Refining a minibinder against a Bacillales DUF1659 protein

A phenylalanine sits among the hydrophobic side chains of a helix in the target, a DUF1659 domain-containing protein from Bacillales, with a strand and a polar loop nearby. An 84-residue helical minibinder is modelled against this site. All structures and binding changes described here are computed, not measured.

The target sequence, possibly one domain of the protein, is: MASSQLTNSSLWLVFDNGINESTGKMVTKTKSFNNVKTAATAEQLYIIAEAFTNLQQLPLEVVERKDTSEILAE

The starting binder is: MDEKLLKKIAKLFLLFALLKAMDQIFPDDDDDEDTRRFKRKMKKVAKRFEEALANRDKLNSEKFLKAIEEAEKEMEKEIEKFLQ

Predicted structure:
């Protein structure tokens, strides 16, 4: 039997930083937090994302959680 | 109370919520240097804001307004730097 164990979580905030006029593509500003407790809930992460959003001017475009799991033989 | 002042105060209360949430889900020992510096700077701002509120009745409105404006300005500077 194999199992999976969550070993690392990160939070990525992507803010809309306008349009690159030369290319017409959206420019983003990204902040990542690489050592989030694996037990953190989506609600806890969203509180952080909303707080940062409301404390600066750029609109929040995406909130992502990235997880790393170890696959174990039992 | 001035609408602009109320908005600054609301932002400073939101900082309390942010710091509490960060303490709950970010292990202090594993924070990178940038995050650790940000937390330290923001906790000092939060303390100055708490002190201004606690002394509100003792401060005249000019001194209270100045304390709130300085806290909010420092908060904005450090958030801009951190999210850069």
């Amino acid at each position: 039997m194999a199992s999976s164990q969550l070993t690392n979580s990160s939070l990525w905030l992507v803010f809309d930083n306008g349009i690159n006029e030369s290319t017409g593509k959206m420019v983003t500003k990204t902040k990542s937090f690489n050592n989030v407790k694996t037990a953190a809930t989506a609600e806890q992460l969203y509180i952080i994302a909303e707080a940062f959003t409301n404390l600066q001017q750029l609109p929040l475009e995406v909130v992502e959680r990235k997880d790393t799991s170890e696959i174990l033989a039992e | 109370m001035d609408e602009k002042l109320l908005k600054k105060i609301a932002k400073l209360f939101l900082l309390f919520a942010l710091l509490k949430a960060m303490d709950q889900i970010f292990p202090d020992d594993d924070d990178d240097e940038d995050t650790r510096r940000f937390k330290r700077k923001m906790k000092k701002v939060a303390k100055r804001f708490e002190e201004a509120l606690a002394n509100r009745d003792k401060l005249n409105s000019e001194k209270f307004l100045k304390a709130i404006e300085e806290a909010e300005k420092e908060m904005e500077k450090e958030i801009e730097k951190f999210l850069q």

That phenylalanine is target F52, flanked by I48, A51 and L55. The binder's first helix lies along these residues, the loop after it meets target N35 and K37, and its third helix reaches target K31, F33, F52 and L55. Each candidate is compared with the template, the best design so far, which is initially the starting binder.

The first candidate, F26Y+D30E in the binder's loop, leaves the modelled interface about as good as before. The tyrosine gains a hydrogen bond to the backbone of target N34 but loses the phenylalanine's contact with target I48. The longer E30 gives up a backbone hydrogen bond to target N35. Gains and losses may cancel, and the template stays.

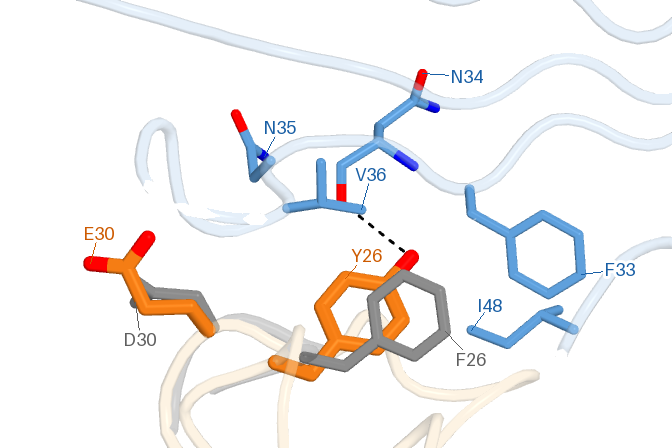
F26Y+D30E near target F33, N34, N35, V36 and I48, with old side chains in gray, new ones in orange and target residues in blue. Throughout, dashed lines are the polar contacts of just the one model drawn; the discussion ignores those that don't recur across predictions.

At the binder's C-terminal end, F82Y+Q84T makes little difference to predicted binding. Y82 keeps the ring's packing against target K31, F33 and F52, along with the backbone hydrogen bond to K31. Position 84 only grazes target K29 with either side chain.

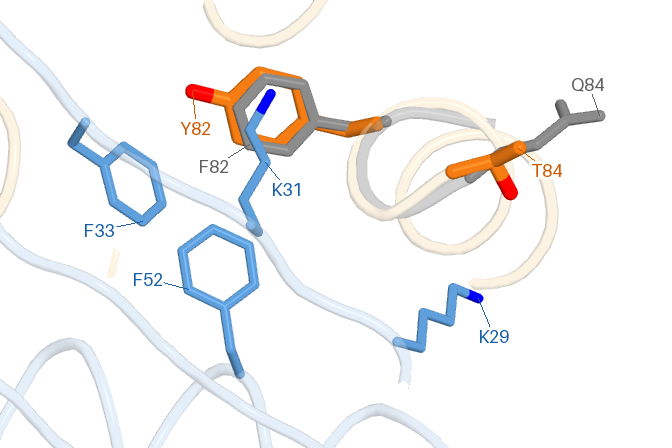
F82Y+Q84T beside target K29, K31, F33 and F52.

K11R+L18A, both in the first helix, is predicted to impair binding. Arginine rests on target L55 just as lysine does. Alanine, however, hardly reaches the target, whereas L18 fits against target I48, A51 and F52. Leaving this hydrophobic patch underfilled is the likelier cost.

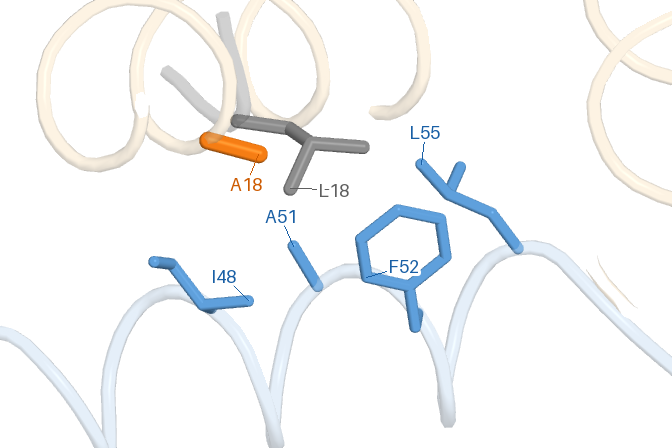
L18A with target I48, A51, F52 and L55.

With L15I+M75F, the modelled interface holds level. I15 in the first helix makes firmer contact with target L55, while F75 in the third helix loses the methionine's hold on that same residue. One contact with the leucine seems to substitute for another.

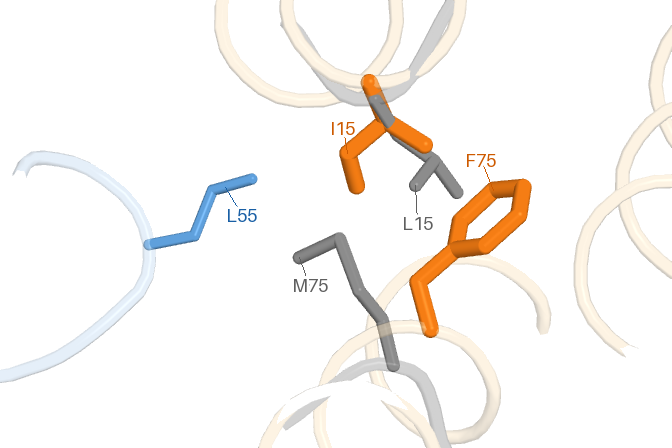
L15I+M75F around target L55.

L15I+I25T also leaves predicted binding essentially unchanged. I15 again meets target L55. At the end of the first helix, the smaller, more polar T25 loses target A40, Q44 and L45 but keeps target I48 and the backbone-to-backbone hydrogen bond with target K37. That bond needs no particular side chain, which may explain the tolerance.

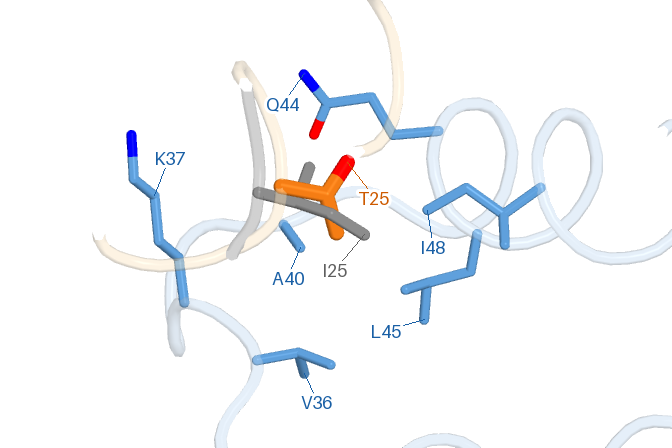
I25T among target V36, K37, A40, Q44, L45 and I48.

The next candidate is M22F+D30E, and the modelled interface deteriorates. In the first helix, F22 retains the methionine's contacts with target I48 and F52 and adds target F33, while E30 holds target N35 as before. The contacts do not explain the decline, though a rigid ring may fit less comfortably than flexible methionine.

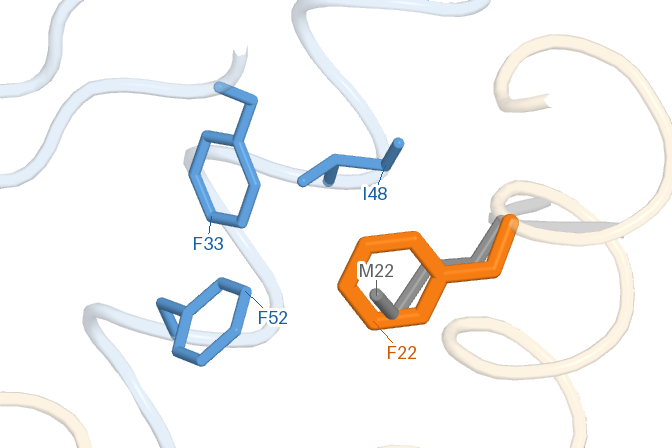
M22F next to target F33, I48 and F52.

L18I+D30E is predicted to impair binding severely. Isoleucine shifts from target I48 toward L55, binder M22 also loses I48, and binder L14 loses target A51 and N54. E30 drops its hydrogen bond to target N35. Isoleucine has the same size as leucine but branches closer to the backbone, which plausibly upsets how the whole helix sits.

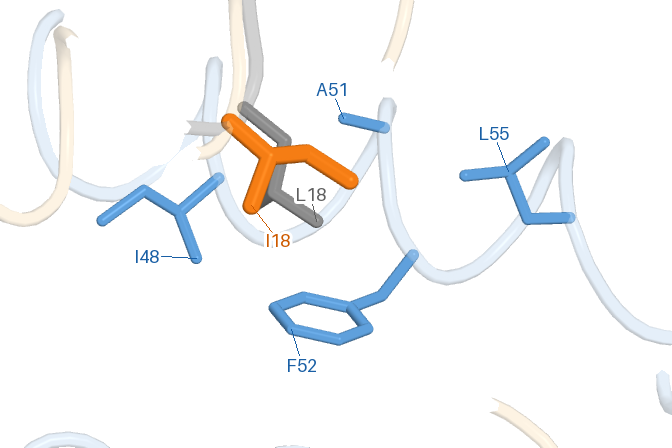
L18I facing target I48, A51, F52 and L55.

Under K11N+M22E, the modelled interface deteriorates sharply. No reliable bound arrangement emerges, so new contacts cannot be read. Asparagine shortens the side chain that lay on target L55, and glutamate puts a charge where methionine met target I48 and F52. Burying a charge among hydrophobic groups is costly, making M22E the stronger suspect.

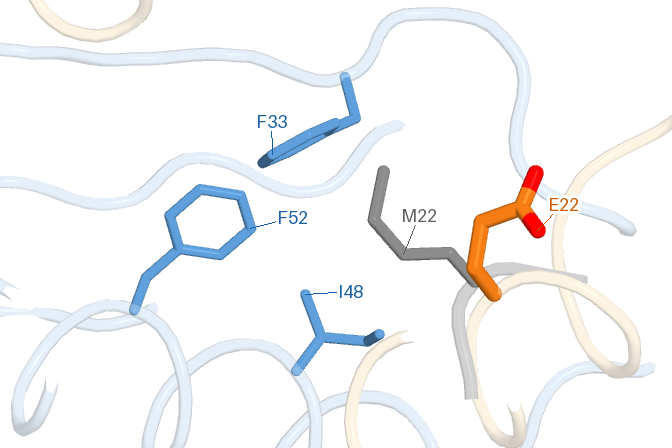
M22E with target F33, I48 and F52.

With L14I+D30E, the modelled interface improves. I14 in the first helix touches target A51, N54 and L55, as leucine does, and E30 preserves the aspartate's contacts with target N35. A subtly better fit is possible, but the contacts show no cause and neither replacement is tested alone. Both enter the template.

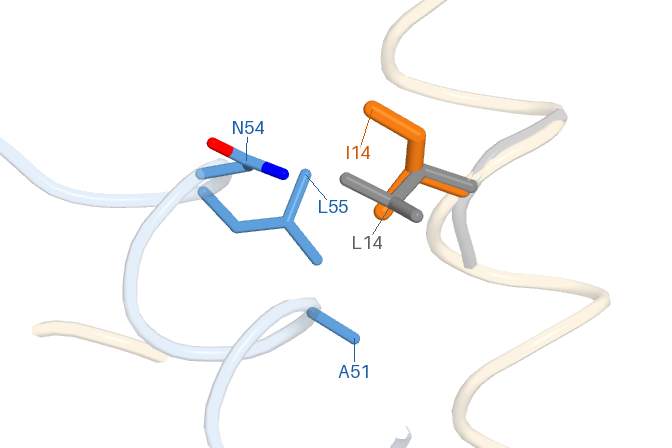
L14I against target A51, N54 and L55.

L18M+M22V is predicted to weaken binding greatly. M18 still reaches target I48, A51 and F52, but the short V22 touches only I48. New contacts elsewhere, including a hydrogen bond from binder Q24 to target Q44, do not compensate. These neighbouring helix positions appear to need the right shapes as well as hydrophobic character.

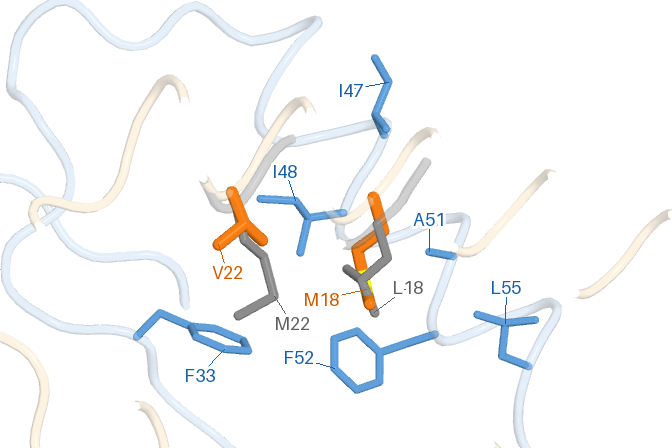
L18M+M22V near target F33, I48, A51 and F52.

For I14Q+L83I, the modelled interface deteriorates. Q14 forms a hydrogen bond to target N54 but loses target L55. At the end of the third helix, I83 keeps target F15, F52 and Q56 but lets go of K31, and binder M22 loses target F52. The polar gain apparently cannot repay the lost packing.

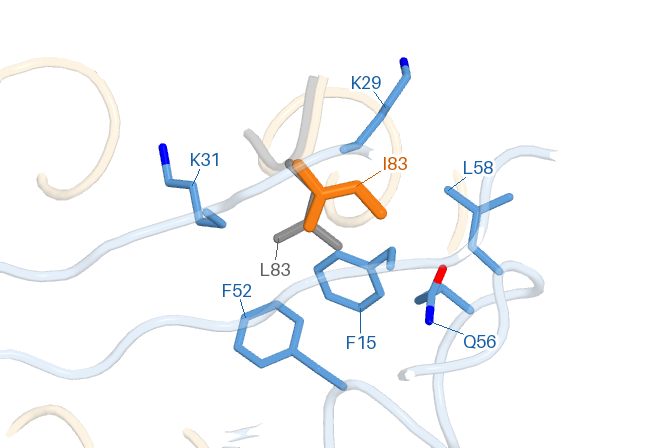
L83I with target F15, K31, F52 and Q56.

L18V+I25Y brings a steep deterioration of the modelled interface. Valine loses target I48 and F52, touching only A51 and L55. The bulky Y25 hydrogen-bonds to target Q44 but leaves L45, and binder M22 loses target F52. Either replacement may contribute, although every candidate that alters L18 has fared poorly.

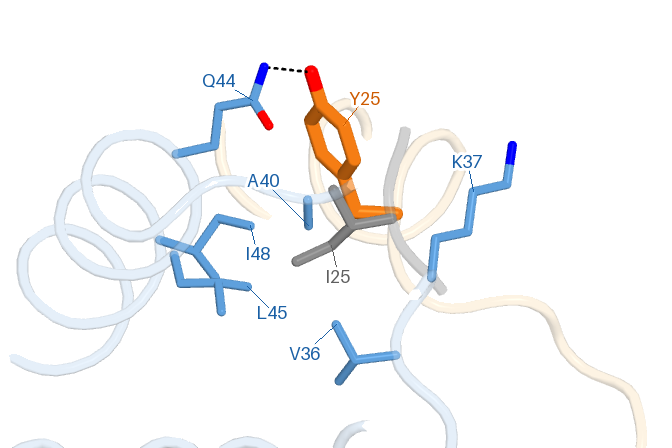
I25Y beside target K37, A40, Q44, L45 and I48.

P27E+M75R is predicted to improve binding. In the loop, proline only packs against target K37, whereas E27 keeps that contact and adds backbone hydrogen bonds with target N35, as binder E30 loses its own. Unlike proline, glutamate has a backbone NH to donate, and its charge may suit the nearby lysine. R75 still lies on target L55 and now also hydrogen-bonds to its backbone. Both may help by adding polar bonds while keeping their packing partners, and both join the template.

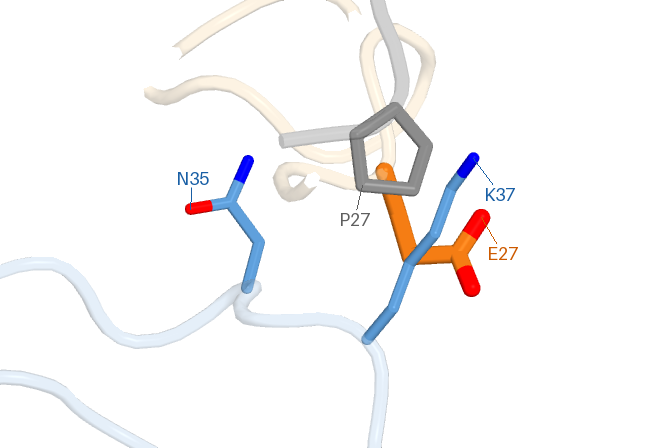
P27E alongside target N35 and K37.

Q24E+I79V has no appreciable effect on predicted binding. Position 24, late in the first helix, bonds to target K37 through the backbone with either residue. In the third helix, the smaller V79 loses target F52 but retains L55, suggesting some slack at this position.

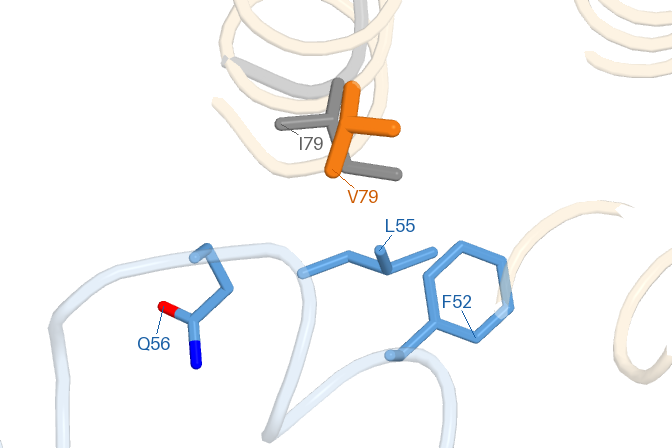
I79V near target F52, L55 and Q56.

The modelled interface is similarly steady with Q24E+F82L. E24 again keeps its bond to target K37. L82 loses the backbone hydrogen bond to target K31 but still packs against target K31, F33 and F52, so an aromatic ring seems optional here.

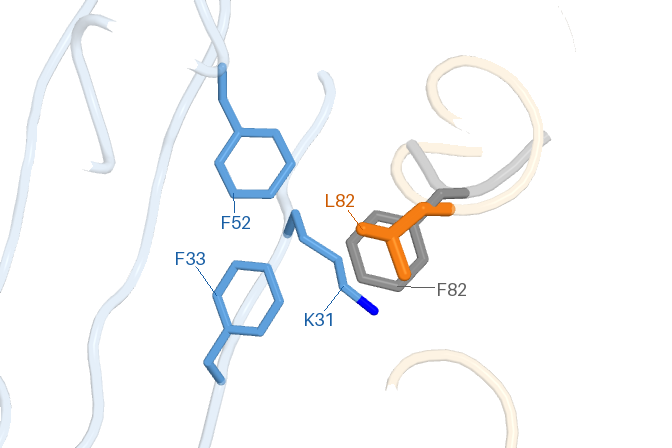
F82L with target K31, F33 and F52.

I14V+L83P is predicted to impair binding. V14 keeps the isoleucine's three target partners, but P83 loses the packing against target K31, F52 and Q56 and merely brushes the strand. Binder M22 loses target F52, and backbone hydrogen bonds from binder Q24 and E27 disappear. Proline is short and disrupts helices, so it may unsettle the binder's position.

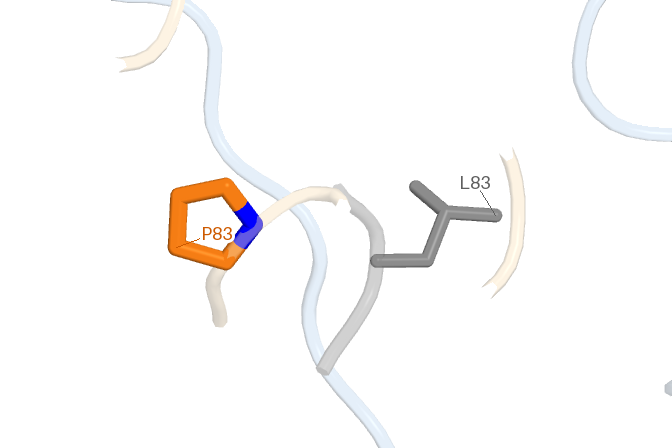
L83P, with the old binder laid onto the new pose and no target residue close enough to be drawn.

In the loop, F26Y+D31F leaves the modelled interface neither better nor worse. Y26 again bonds to the backbone of target N34, this time losing target F33 and I48. F31 gives up the aspartate's hydrogen bond to target N35 and finds no stable partner. The loop appears able to absorb such exchanges.

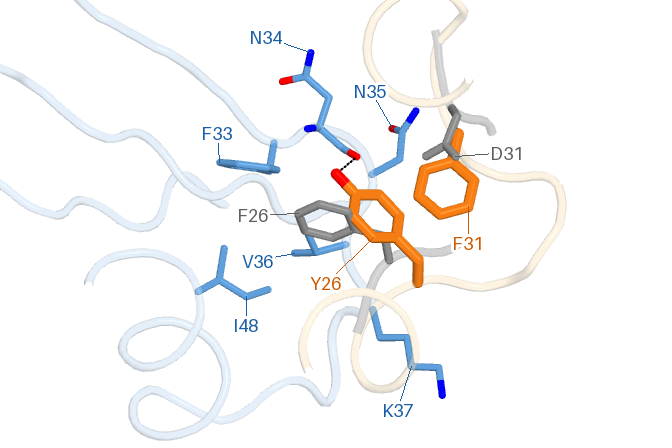
F26Y+D31F around target F33, N34, N35, V36 and I48.

With D31S+L83W, the modelled interface deteriorates. Serine loses the hydrogen bond to target N35. Tryptophan keeps the leucine's partners and adds target F15 and K29, yet binder L18 and M22 both lose target F52. Since losing the D31 bond is tolerated in the previous candidate, the large ring is the likelier cause, perhaps by displacing the first helix.

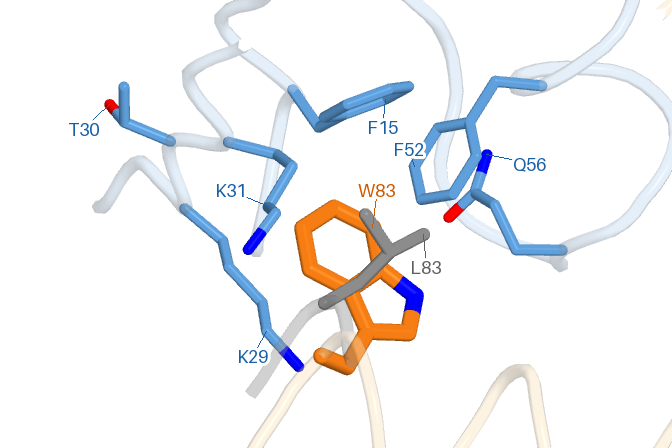
D31S+L83W is shown at position 83, with target F15, K29, K31, F52 and Q56.

Q24L+F82Y leaves predicted binding about where it is. Even hydrophobic L24 maintains the backbone hydrogen bond to target K37, and Y82 again reproduces the phenylalanine's contacts. The template stays.

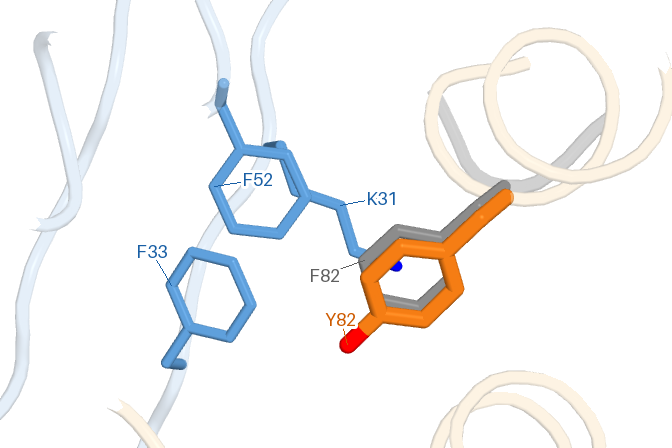
F82Y against target K31, F33 and F52.

The best design carries L14I+P27E+D30E+M75R. Its interface is modelled with confidence, and it is predicted to bind far better than the starting binder.

Its sequence is: MDEKLLKKIAKLFILFALLKAMDQIFEDDEDDEDTRRFKRKMKKVAKRFEEALANRDKLNSEKFLKAIEEAEKEREKEIEKFLQ

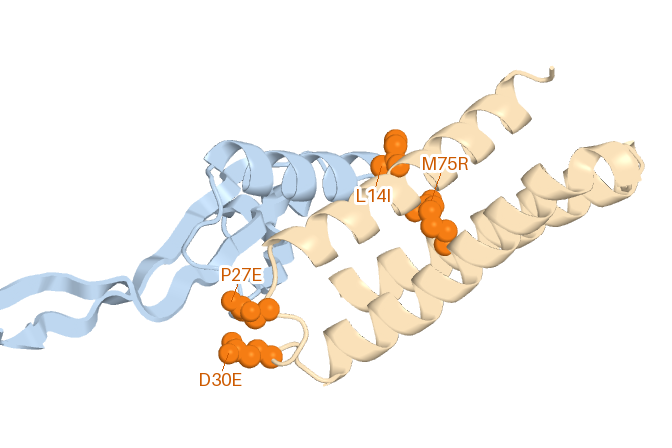
The final complex, with the target in pale blue, the binder in pale orange and the side chains that differ from the start as orange spheres.

The predictions favor a closely fitted hydrophobic core over target I48, A51, F52 and L55. In the binder, that means leucine at 18, methionine at 22 and leucine at 83, with isoleucine at 14. Every candidate that moves away from one of these fares worse, although always with a second replacement present. Avoid shrinking or branching L18 near its backbone, putting a charge, a ring or a short side chain at 22, and placing isoleucine, proline or tryptophan at 83.

Around that core, the predictions favor polar bonds that preserve packing, as with the pairing of binder E27 at target N35 and K37 and binder R75 at target L55. Binder positions 24 and 25 hold target K37 through the backbone, with 24 accepting varied side chains and 25 tolerating threonine. Position 26 takes either phenylalanine or tyrosine, and 82 accepts both of these or leucine. Extra contacts at these edges are not predicted to make up for a disturbed fit around target F52.